Target, a YtkA-like domain-containing protein: MDLFLHNANLLPRDQVRIERVAATPYPDGRRVKVEVDVTPFQERPNLEIVIRDQAQTLVATASVITPMHFKMEFNLHLRGIEDSAGDYRVQVQLYYEDIQSPQDTREIMLHIPGGS

Starting binder, a nanobody: EVQLLESGGGEVQPGGSLRLSCAASGFTLSNYIMSWYRQAPGKQREWVSEITRAGQLLYAESVKGRFTISRDNAKNTLYLQMSSLRAEDTAVYYCAKVDIQGIGGFDYHWGQGTLVTVKP

Backbone model:
């Protein structure tokens, strides 16, 4: 049941952007749900998702190649952390040809509450 | 087979410089997030620097302004240019490749390390 069932305004690649990024920690403190909405597209983009702690250490990443949906969610596992409480940066990059020339980049902050 | 071979370590005086190299084989280096880590005696491995697939350069606060990460895609080699070295930089330095394991997971593939000693 997709919101784009009839010729919605699908845009050419040069007009596709990241519309929304949200990140929600799971109660287990080991996973984060990352939601990404992109402009309805004629051609499927690629996404690169990274999560870093305040020291800029990589704690999660995903490469998403030519997804078919405009609204997506991903469950990312935090690596190398026993106590995940703290603040994190979530970056999503959208690209077509070359990740070194991303068409759009979005960054949000994520707070994982702890039992401190 | 993925292999990472670090070189360029040695002894240096405080304030000196070294350039570390990490020769990669079995994969194209620019397709992956690549990092430098270091491990001082009796300590846990700590992150030093990283170059993203997009070419963004990231540094731990303790090395920012003194170390420069770079890559040479034609030689499939990662570099760490270290300057203004201090005694606390003494460690074994490791090159690391991020291996993405599907959506939501990753691990590291590590090199064997190269020793940097900064004499007090």
């Amino acid at each position: 049941m997709d919101l784009f069932l009839h010729n919605a305004n699908l845009l050419p690649r040069d007009q596709v952007r990241i519309e929304r990024v949200a990140a929600t920690p799971y109660p287990d403190g080991r996973r984060v749900k990352v939601e990404v909405d992109v402009t309805p597209f004629q051609e499927r983009p690629n996404l690169e998702i990274v999560i870093r702690d305040q020291a800029q250490t990589l704690v999660a990443t995903a490469s998403v190649i030519t997804p078919m949906h405009f609204k997506m969610e991903f469950n990312l596992h935090l690596r190398g952390i026993e106590d995940s409480a703290g603040d994190y940066r979530v970056q999503v990059q959208l690209y077509y040809e070359d990740i070194q020339s991303p068409q759009d980049t979005r960054e949000i902050m994520l707070h994982i509450p702890g039992g401190s | 087979e993925v292999q990472l071979l670090e070189s360029g370590g040695g002894e240096v005086q405080p304030g000196g410089s070294l350039r570390l190299s990490c020769a990669a084989s079995g994969f194209t280096l620019s397709n992956y997030i690549m990092s430098w880590y270091r491990q001082a005696p009796g300590k846990q491995r700590e992150w030093v620097s990283e170059i993203t697939r997009a070419g963004q350069l990231l540094y731990a606060e303790s090395v920012k302004g003194r170390f420069t990460i770079s890559r040479d895609n034609a030689k499939n080699t990662l570099y760490l240019q270290m300057s203004s070295l201090r005694a606390e930089d003494t460690a074994v330095y490791y090159c690391a490749k991020v291996d993405i394991q599907g959506i939501g997971g990753f691990d590291y593939h590590w090199g064997q390390g190269t020793l940097v000693t900064v004499k007090p």

The site spans target strands carrying E48, R52, V59 to S63, N75 to H77, Q91, Q93 and Y95, and loops carrying A55 to L58, R79, I99 and Q100. The binder meets it mainly through its CDR2 and CDR3 loops. Numbering is sequential along each chain and follows no antibody scheme.

All structures and effects here come from computation, not experiment. Every replacement is in the binder, and each mutant is compared with the working design, the best one so far.

Q: Binder A54 rests on target I99, D107 forms a salt bridge with target R79, and Y108 grazes target L58. Would A54->E, D107->W and Y108->I together change binding?

A: Yes, binding is predicted to be much weaker, so the start remains the working design. The mutant has no reliable placement on the target. Losing the salt bridge may contribute, but the three effects cannot be separated.

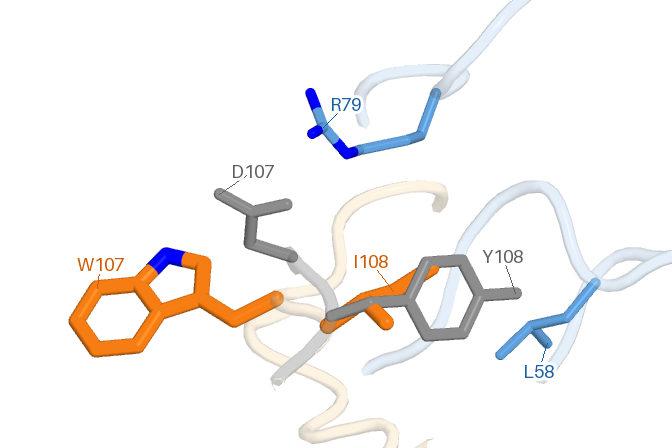
D107->W and Y108->I are overlaid on the earlier pose by target L58 and R79, with old side chains gray, new ones orange and target residues blue. Dashes in these pictures mark polar contacts in a single prediction; a bond that most other predictions lack is treated as absent in the text.

Q: Binder T52 lightly touches target R52. Imagine a mutant differing only by T52->D. How would its affinity compare?

A: Predicted affinity is higher, and D52 is kept. It still only brushes target R52, while binder I33 gains packing against target L58. A negative charge near the arginine plausibly helps even without a salt bridge.

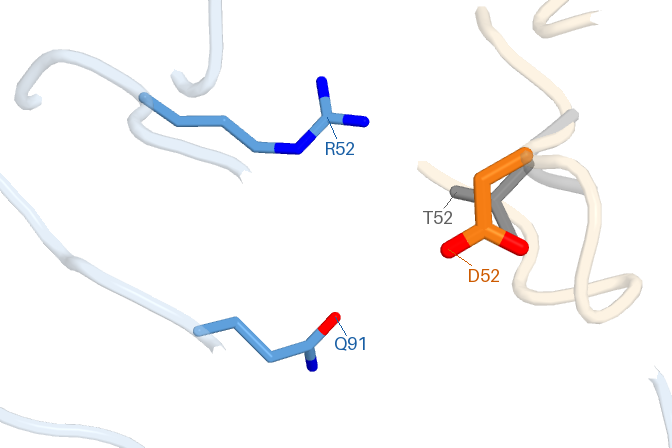
T52->D is shown with target R52 and Q91.

Q: Binder D52 sits just within reach of target R52. Could D52->Y weaken the interaction?

A: Yes, a sharp weakening is expected, and D52 stays. No dependable bound structure emerges. Tyrosine removes the negative charge and may be too bulky for this spot.

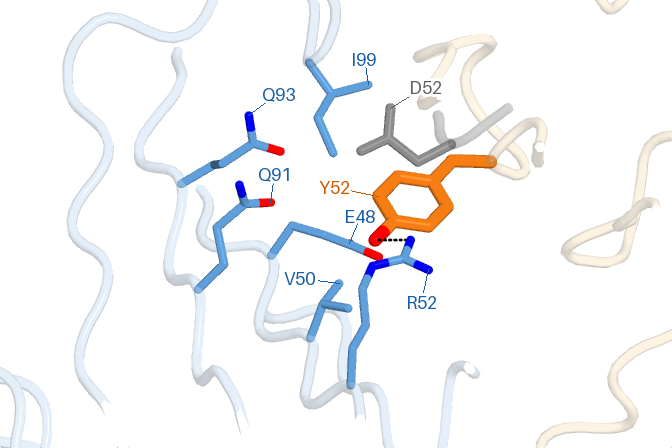
D52->Y is shown with target E48, V50, R52 and Q93.

Q: Binder Q101 has no steady target contact, and I103 grazes target N75 and H77. Is Q101->I with I103->V a downgrade?

A: No, it is a predicted upgrade, and both are carried forward. V103 makes a backbone hydrogen bond to target H77, while I101 has no consistent partner. The smaller valine may help CDR3 settle against the strand, though neither replacement is tested alone.

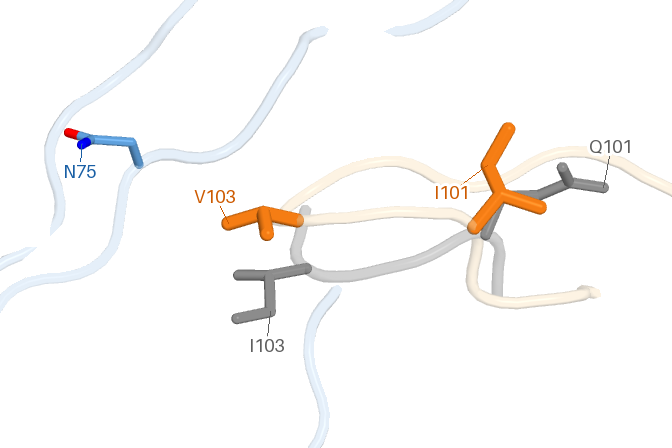
I103->V and Q101->I appear with target N75.

Q: Binder I33, in CDR1, lies against target L58 and T61. What is the binding outcome of I33->W?

A: A large reduction is predicted, so I33 remains. The binding geometry becomes uncertain, perhaps because tryptophan's double ring cannot fit the space that isoleucine fills.

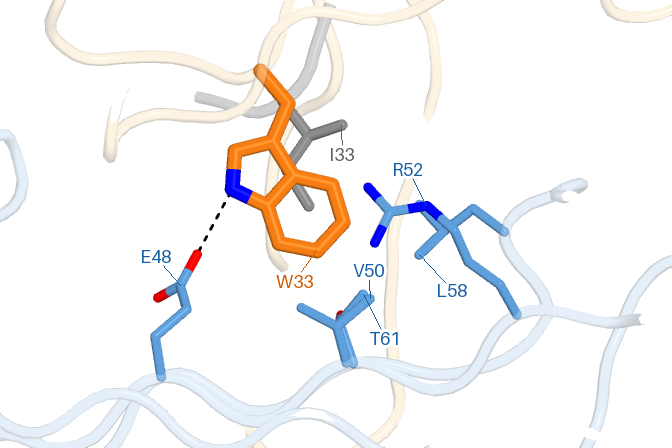
I33->W is drawn with target V50, R52, L58 and T61.

Q: Binder V103 has a backbone hydrogen bond to target H77, G105 skims that histidine, and Y108 leans on target R79. What do V103->I, G105->T and Y108->W do to the interaction?

A: They tighten the modelled interaction, and all three enter the working design. T105 hydrogen-bonds to target H77, W108 packs against target L58, and I103 only grazes target N75 and H77. Binder Q56 loses a hydrogen bond to target Q91. Threonine's new bond is a plausible contributor, but its effect is not isolated.

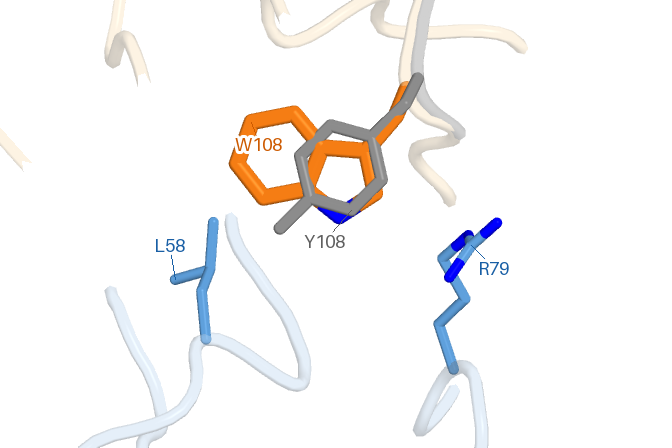
Y108->W is shown with target L58 and R79.

Q: Binder T105 hydrogen-bonds to target H77, D107 pairs with target R79, and W108 covers target L58. Would T105->G, D107->T and W108->E leave binding any different?

A: Yes, it is predicted to be far weaker, and none is kept. No convincing complex is found. Giving up a hydrogen bond, a charge pair and aromatic packing together probably undermines CDR3.

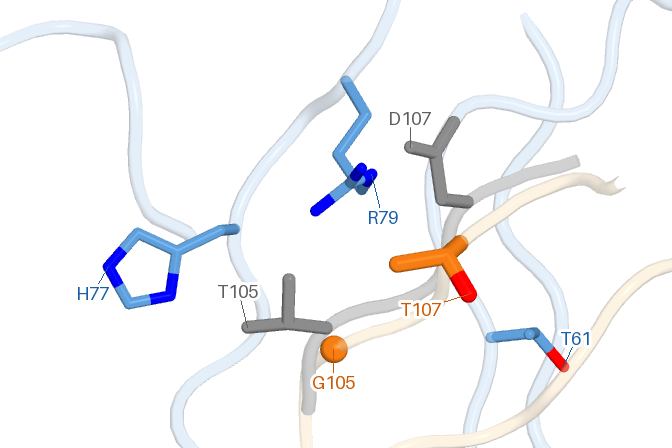
T105->G and D107->T appear with target T61, H77 and R79.

Q: Binder D52 brushes target R52, and F106 nestles against target L58, V59, A60, T61 and R79. Imagine changing only D52->R and F106->W. How would affinity compare?

A: Computed affinity is much lower, so the working design stands. The mutant cannot be placed with confidence. Arginine may repel target R52, and tryptophan may overfill the phenylalanine's site; either could suffice.

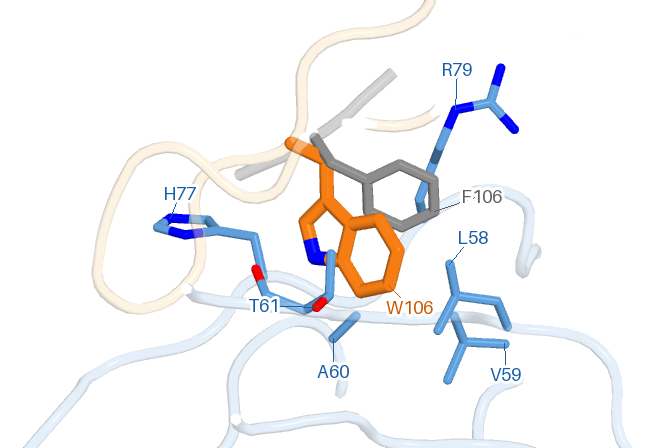
F106->W is overlaid on the earlier pose by target L58 to T61, H77 and R79.

Q: Binder R53 forms a salt bridge with target E48, lies on target I99 and hydrogen-bonds to target Y95. Binder L58 meets target R52 and Q56, and binder G104 bonds backbone to backbone with target H77. Could R53->W, L58->Y and G104->Y weaken the interaction?

A: Yes, they are expected to weaken it greatly, and all are dropped. No clear binding mode remains. The lost charge pair or crowding by three aromatic side chains could be responsible.

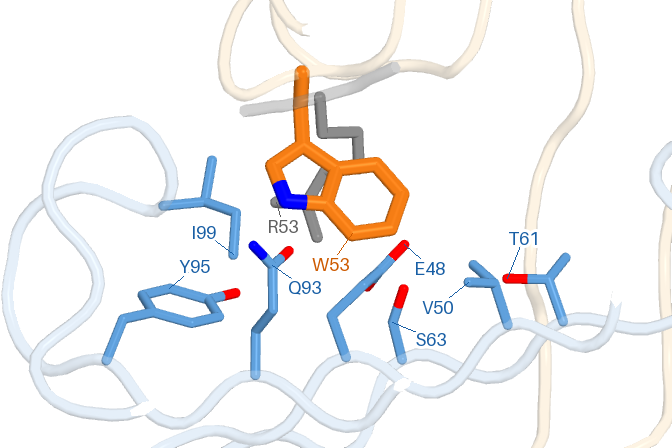
R53->W is overlaid on the earlier pose by target E48, S63, Y95 and I99.

Q: Binder E50 and D107 form salt bridges with target R52 and R79, respectively. Should E50->D with D107->M count as a downgrade?

A: Yes, a severe predicted downgrade, and neither is retained. The bound arrangement is unresolved. Aspartate keeps the charge but may fall short of target R52, while neutral methionine cannot form a salt bridge.

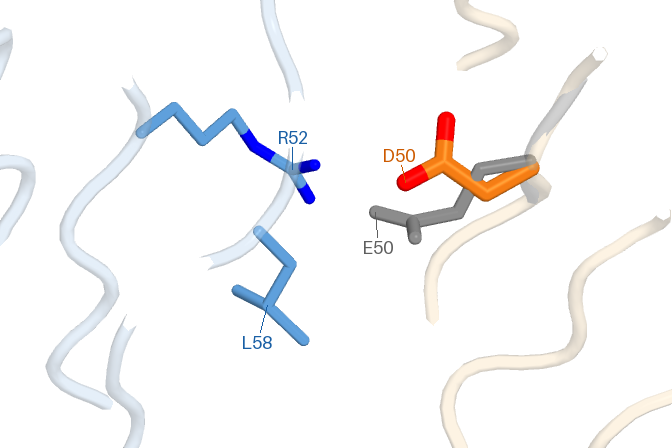
E50->D is overlaid on the earlier pose by target R52 and L58.

Q: Binder L58 lies against target R52 and Q56, binder I103 grazes target N75 and H77, and binder W108 rests on target L58. What is the binding outcome of L58->F, I103->V and W108->Y?

A: An improvement is predicted, making this the working design. Binder F58 and V103 keep their predecessors' partners, and Y108 returns to target R79. Binder E50 and V98 gain packing against target L58, and binder Q56 regains its bond to target Q91. A flat ring at position 58 may suit the neighboring arginine, though no single replacement can take the credit.

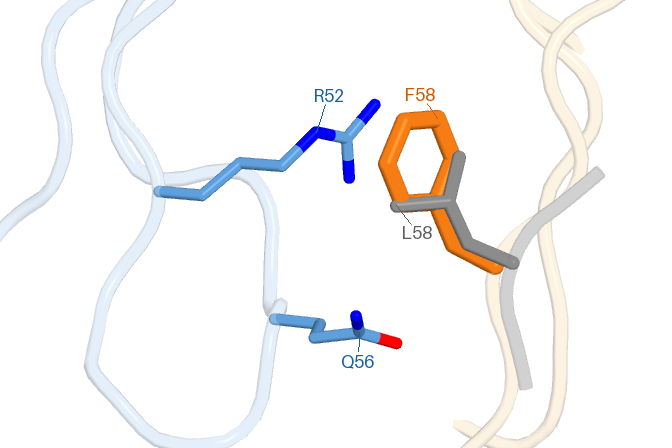
L58->F is shown with target R52 and Q56.

Q: Binder F58 contacts target R52 and Q56, binder T105 bonds to target H77, and Y108 leans on target R79. What do F58->Y, T105->G and Y108->E do to the interaction?

A: They loosen the modelled interaction drastically and are discarded. No trustworthy placement results. Losing the threonine's hydroxyl and the ring at 108 may matter, so tyrosine at 58 cannot be judged alone.

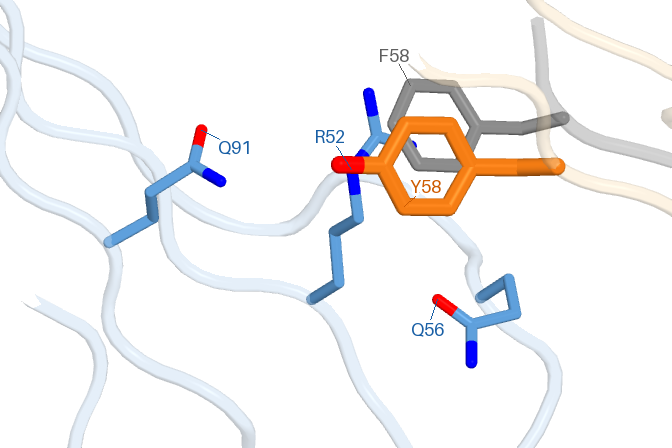
F58->Y appears with target R52, Q56 and Q91.

Q: Binder A54 touches target I99, and G104 shares a backbone hydrogen bond with target H77. Would A54->I and G104->M change binding?

A: Yes, much weaker binding is predicted, and both small residues stay. The complex is poorly defined. Larger side chains may crowd these spots, and position 104 may need glycine's backbone freedom.

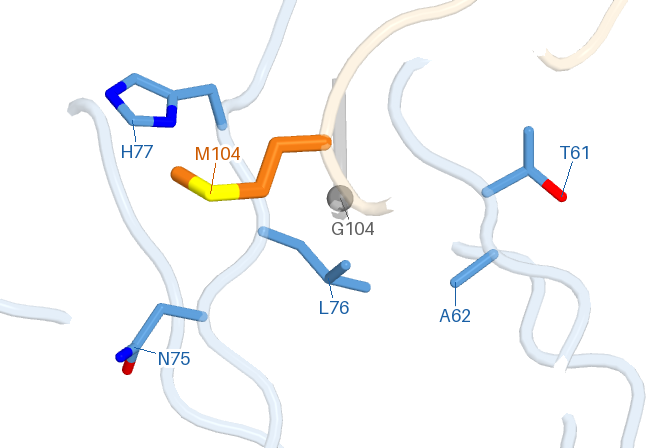
G104->M is drawn with target T61, A62 and N75 to H77.

Q: Binder D107 forms a salt bridge with target R79, and Y108 packs against the same arginine. Imagine only D107->T and Y108->E. How would affinity compare?

A: Expected affinity is far lower, leaving the working design unchanged. The mutant finds no reliable fit. A negative charge at 108 apparently cannot make up for losing both the original salt bridge and the ring.

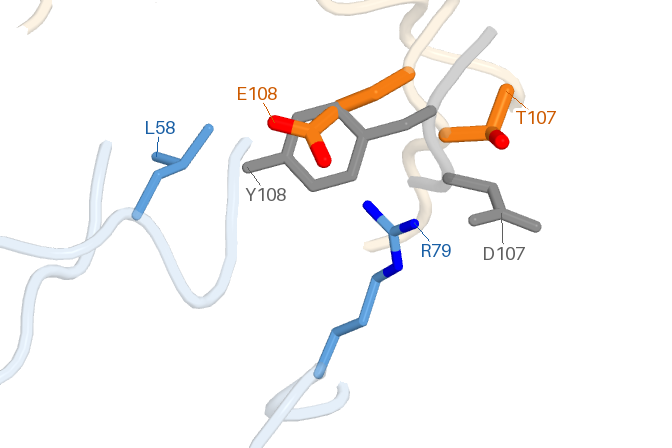
Y108->E and D107->T appear with target L58 and R79.

Q: Binder F58 rests on target R52 and Q56, while binder T105 hydrogen-bonds to target H77. Could F58->R and T105->N weaken the interaction?

A: Yes, the prediction is a steep loss, and neither is adopted. New contacts cannot be assigned. Arginine would bring like charges together, and asparagine may not reproduce threonine's bonding geometry.

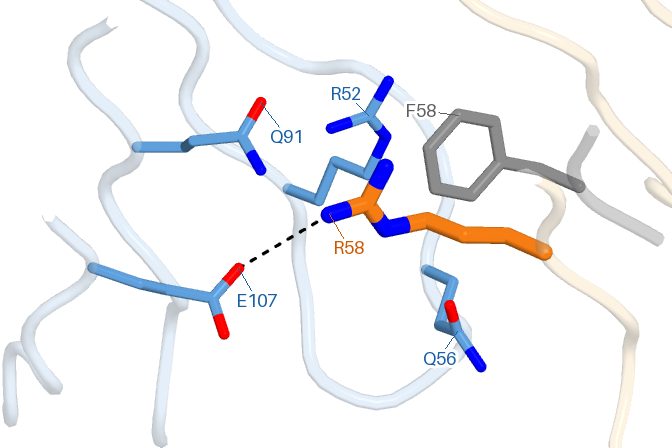
F58->R is shown with target R52, Q56, Q91 and E107.

Q: Binder R53 packs against target E48 and I99, forming a salt bridge with the glutamate. Is R53->H a downgrade?

A: Yes, a large predicted downgrade, so R53 stays. This one replacement leaves no credible bound structure. Histidine is shorter and mostly neutral, which suggests that arginine's reach and charge matter here.

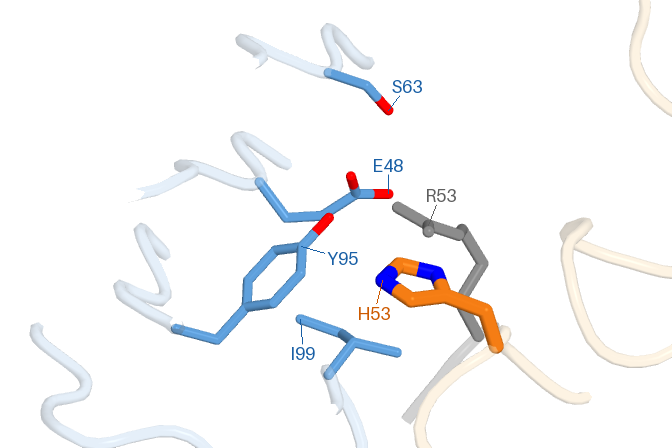
R53->H is overlaid on the earlier pose by target E48, S63, Y95 and I99.

Q: Binder I33 meets target L58 and T61. Binder E50 pairs with target R52 and touches target L58, and binder F106 lies across target L58 to T61 and R79. What is the binding outcome of I33->V, E50->R and F106->M?

A: A major reduction is computed, and the mutant is set aside. Its position on the target is uncertain. Charge reversal beside target R52 and thinner hydrophobic packing are both plausible causes.

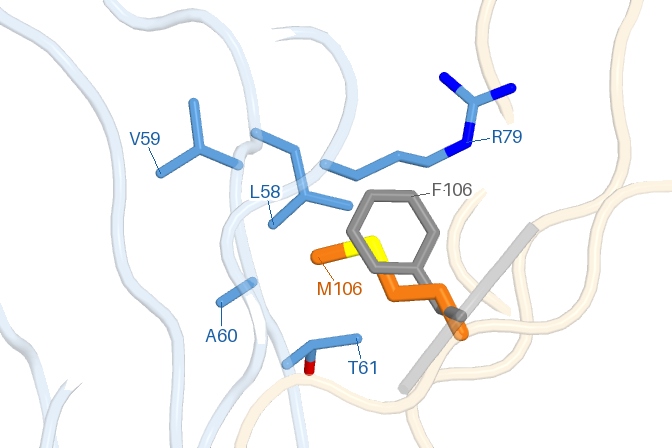
F106->M is overlaid on the earlier pose by target L58 to T61 and R79.

Q: Binder V103 skims target N75 and H77, and binder G104 bonds to that histidine's backbone. What do V103->D and G104->P do to the interaction?

A: They are predicted to loosen it greatly, and neither is kept. D103 has no steady contact, and P104 rests against target H77 without the hydrogen bond. Binder R53 gains a hydrogen bond to target S63, and F106 a backbone one to target R79, while binder W47 loses its packing with target T57. Proline lacks a backbone NH, which may explain the missing bond, though aspartate may also cost something.

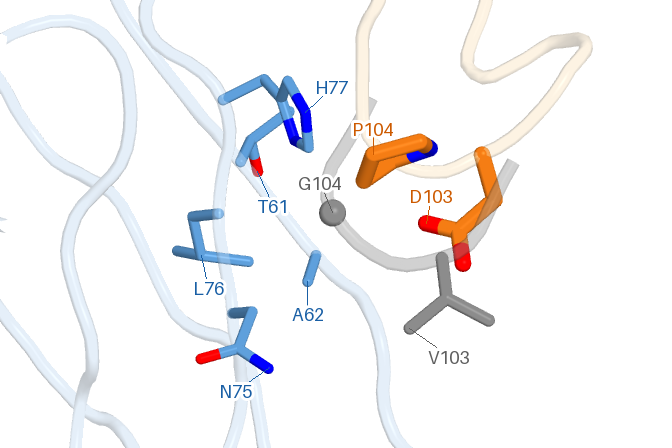
G104->P and V103->D appear with target T61, A62 and N75 to H77.

The best design overall carries T52->D, L58->F, Q101->I, I103->V and G105->T, and its predicted binding is far better than the start's.

Its sequence: EVQLLESGGGEVQPGGSLRLSCAASGFTLSNYIMSWYRQAPGKQREWVSEIDRAGQLFYAESVKGRFTISRDNAKNTLYLQMSSLRAEDTAVYYCAKVDIIGVGTFDYHWGQGTLVTVKP

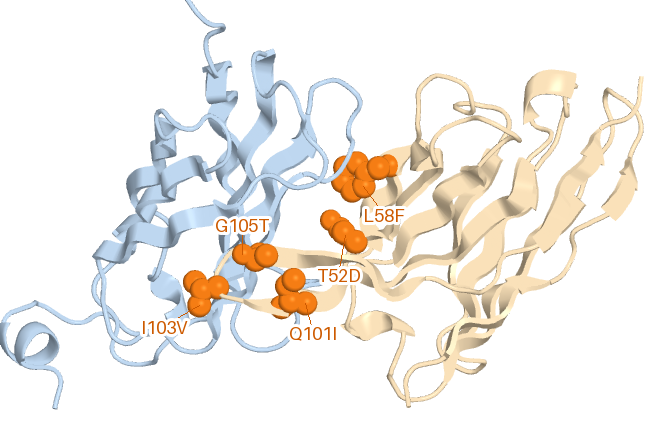
The whole final complex shows the target in pale blue and the binder in pale orange, with side chains that differ from the start as orange spheres.

Against this target, the predictions favor matched charges: binder E50 opposite target R52, binder D52 nearby, binder R53 reaching target E48, and binder D107 paired with target R79. Single replacements support D52 and R53, whereas the case for E50 and D107 rests on contacts and combined mutants.

They also favor closely fitted hydrophobic side chains, with binder I33, V98, I100 and F106 covering the target stretch from L58 to T61. The best design places aromatic rings against both target arginines, using binder F58 and Y108. At target H77, it uses glycine at binder position 104 for backbone pairing and threonine at 105 for a further hydrogen bond. Improved mutants contain either valine or isoleucine at 103, and either tyrosine or tryptophan at 108.

The predictions argue most directly against tryptophan at binder position 33, tyrosine at 52 and histidine at 53. Combined mutants also suggest avoiding positive charge near target R52, loss of the acid at binder position 107, loss of the ring at 108, and replacement of G104 or F106.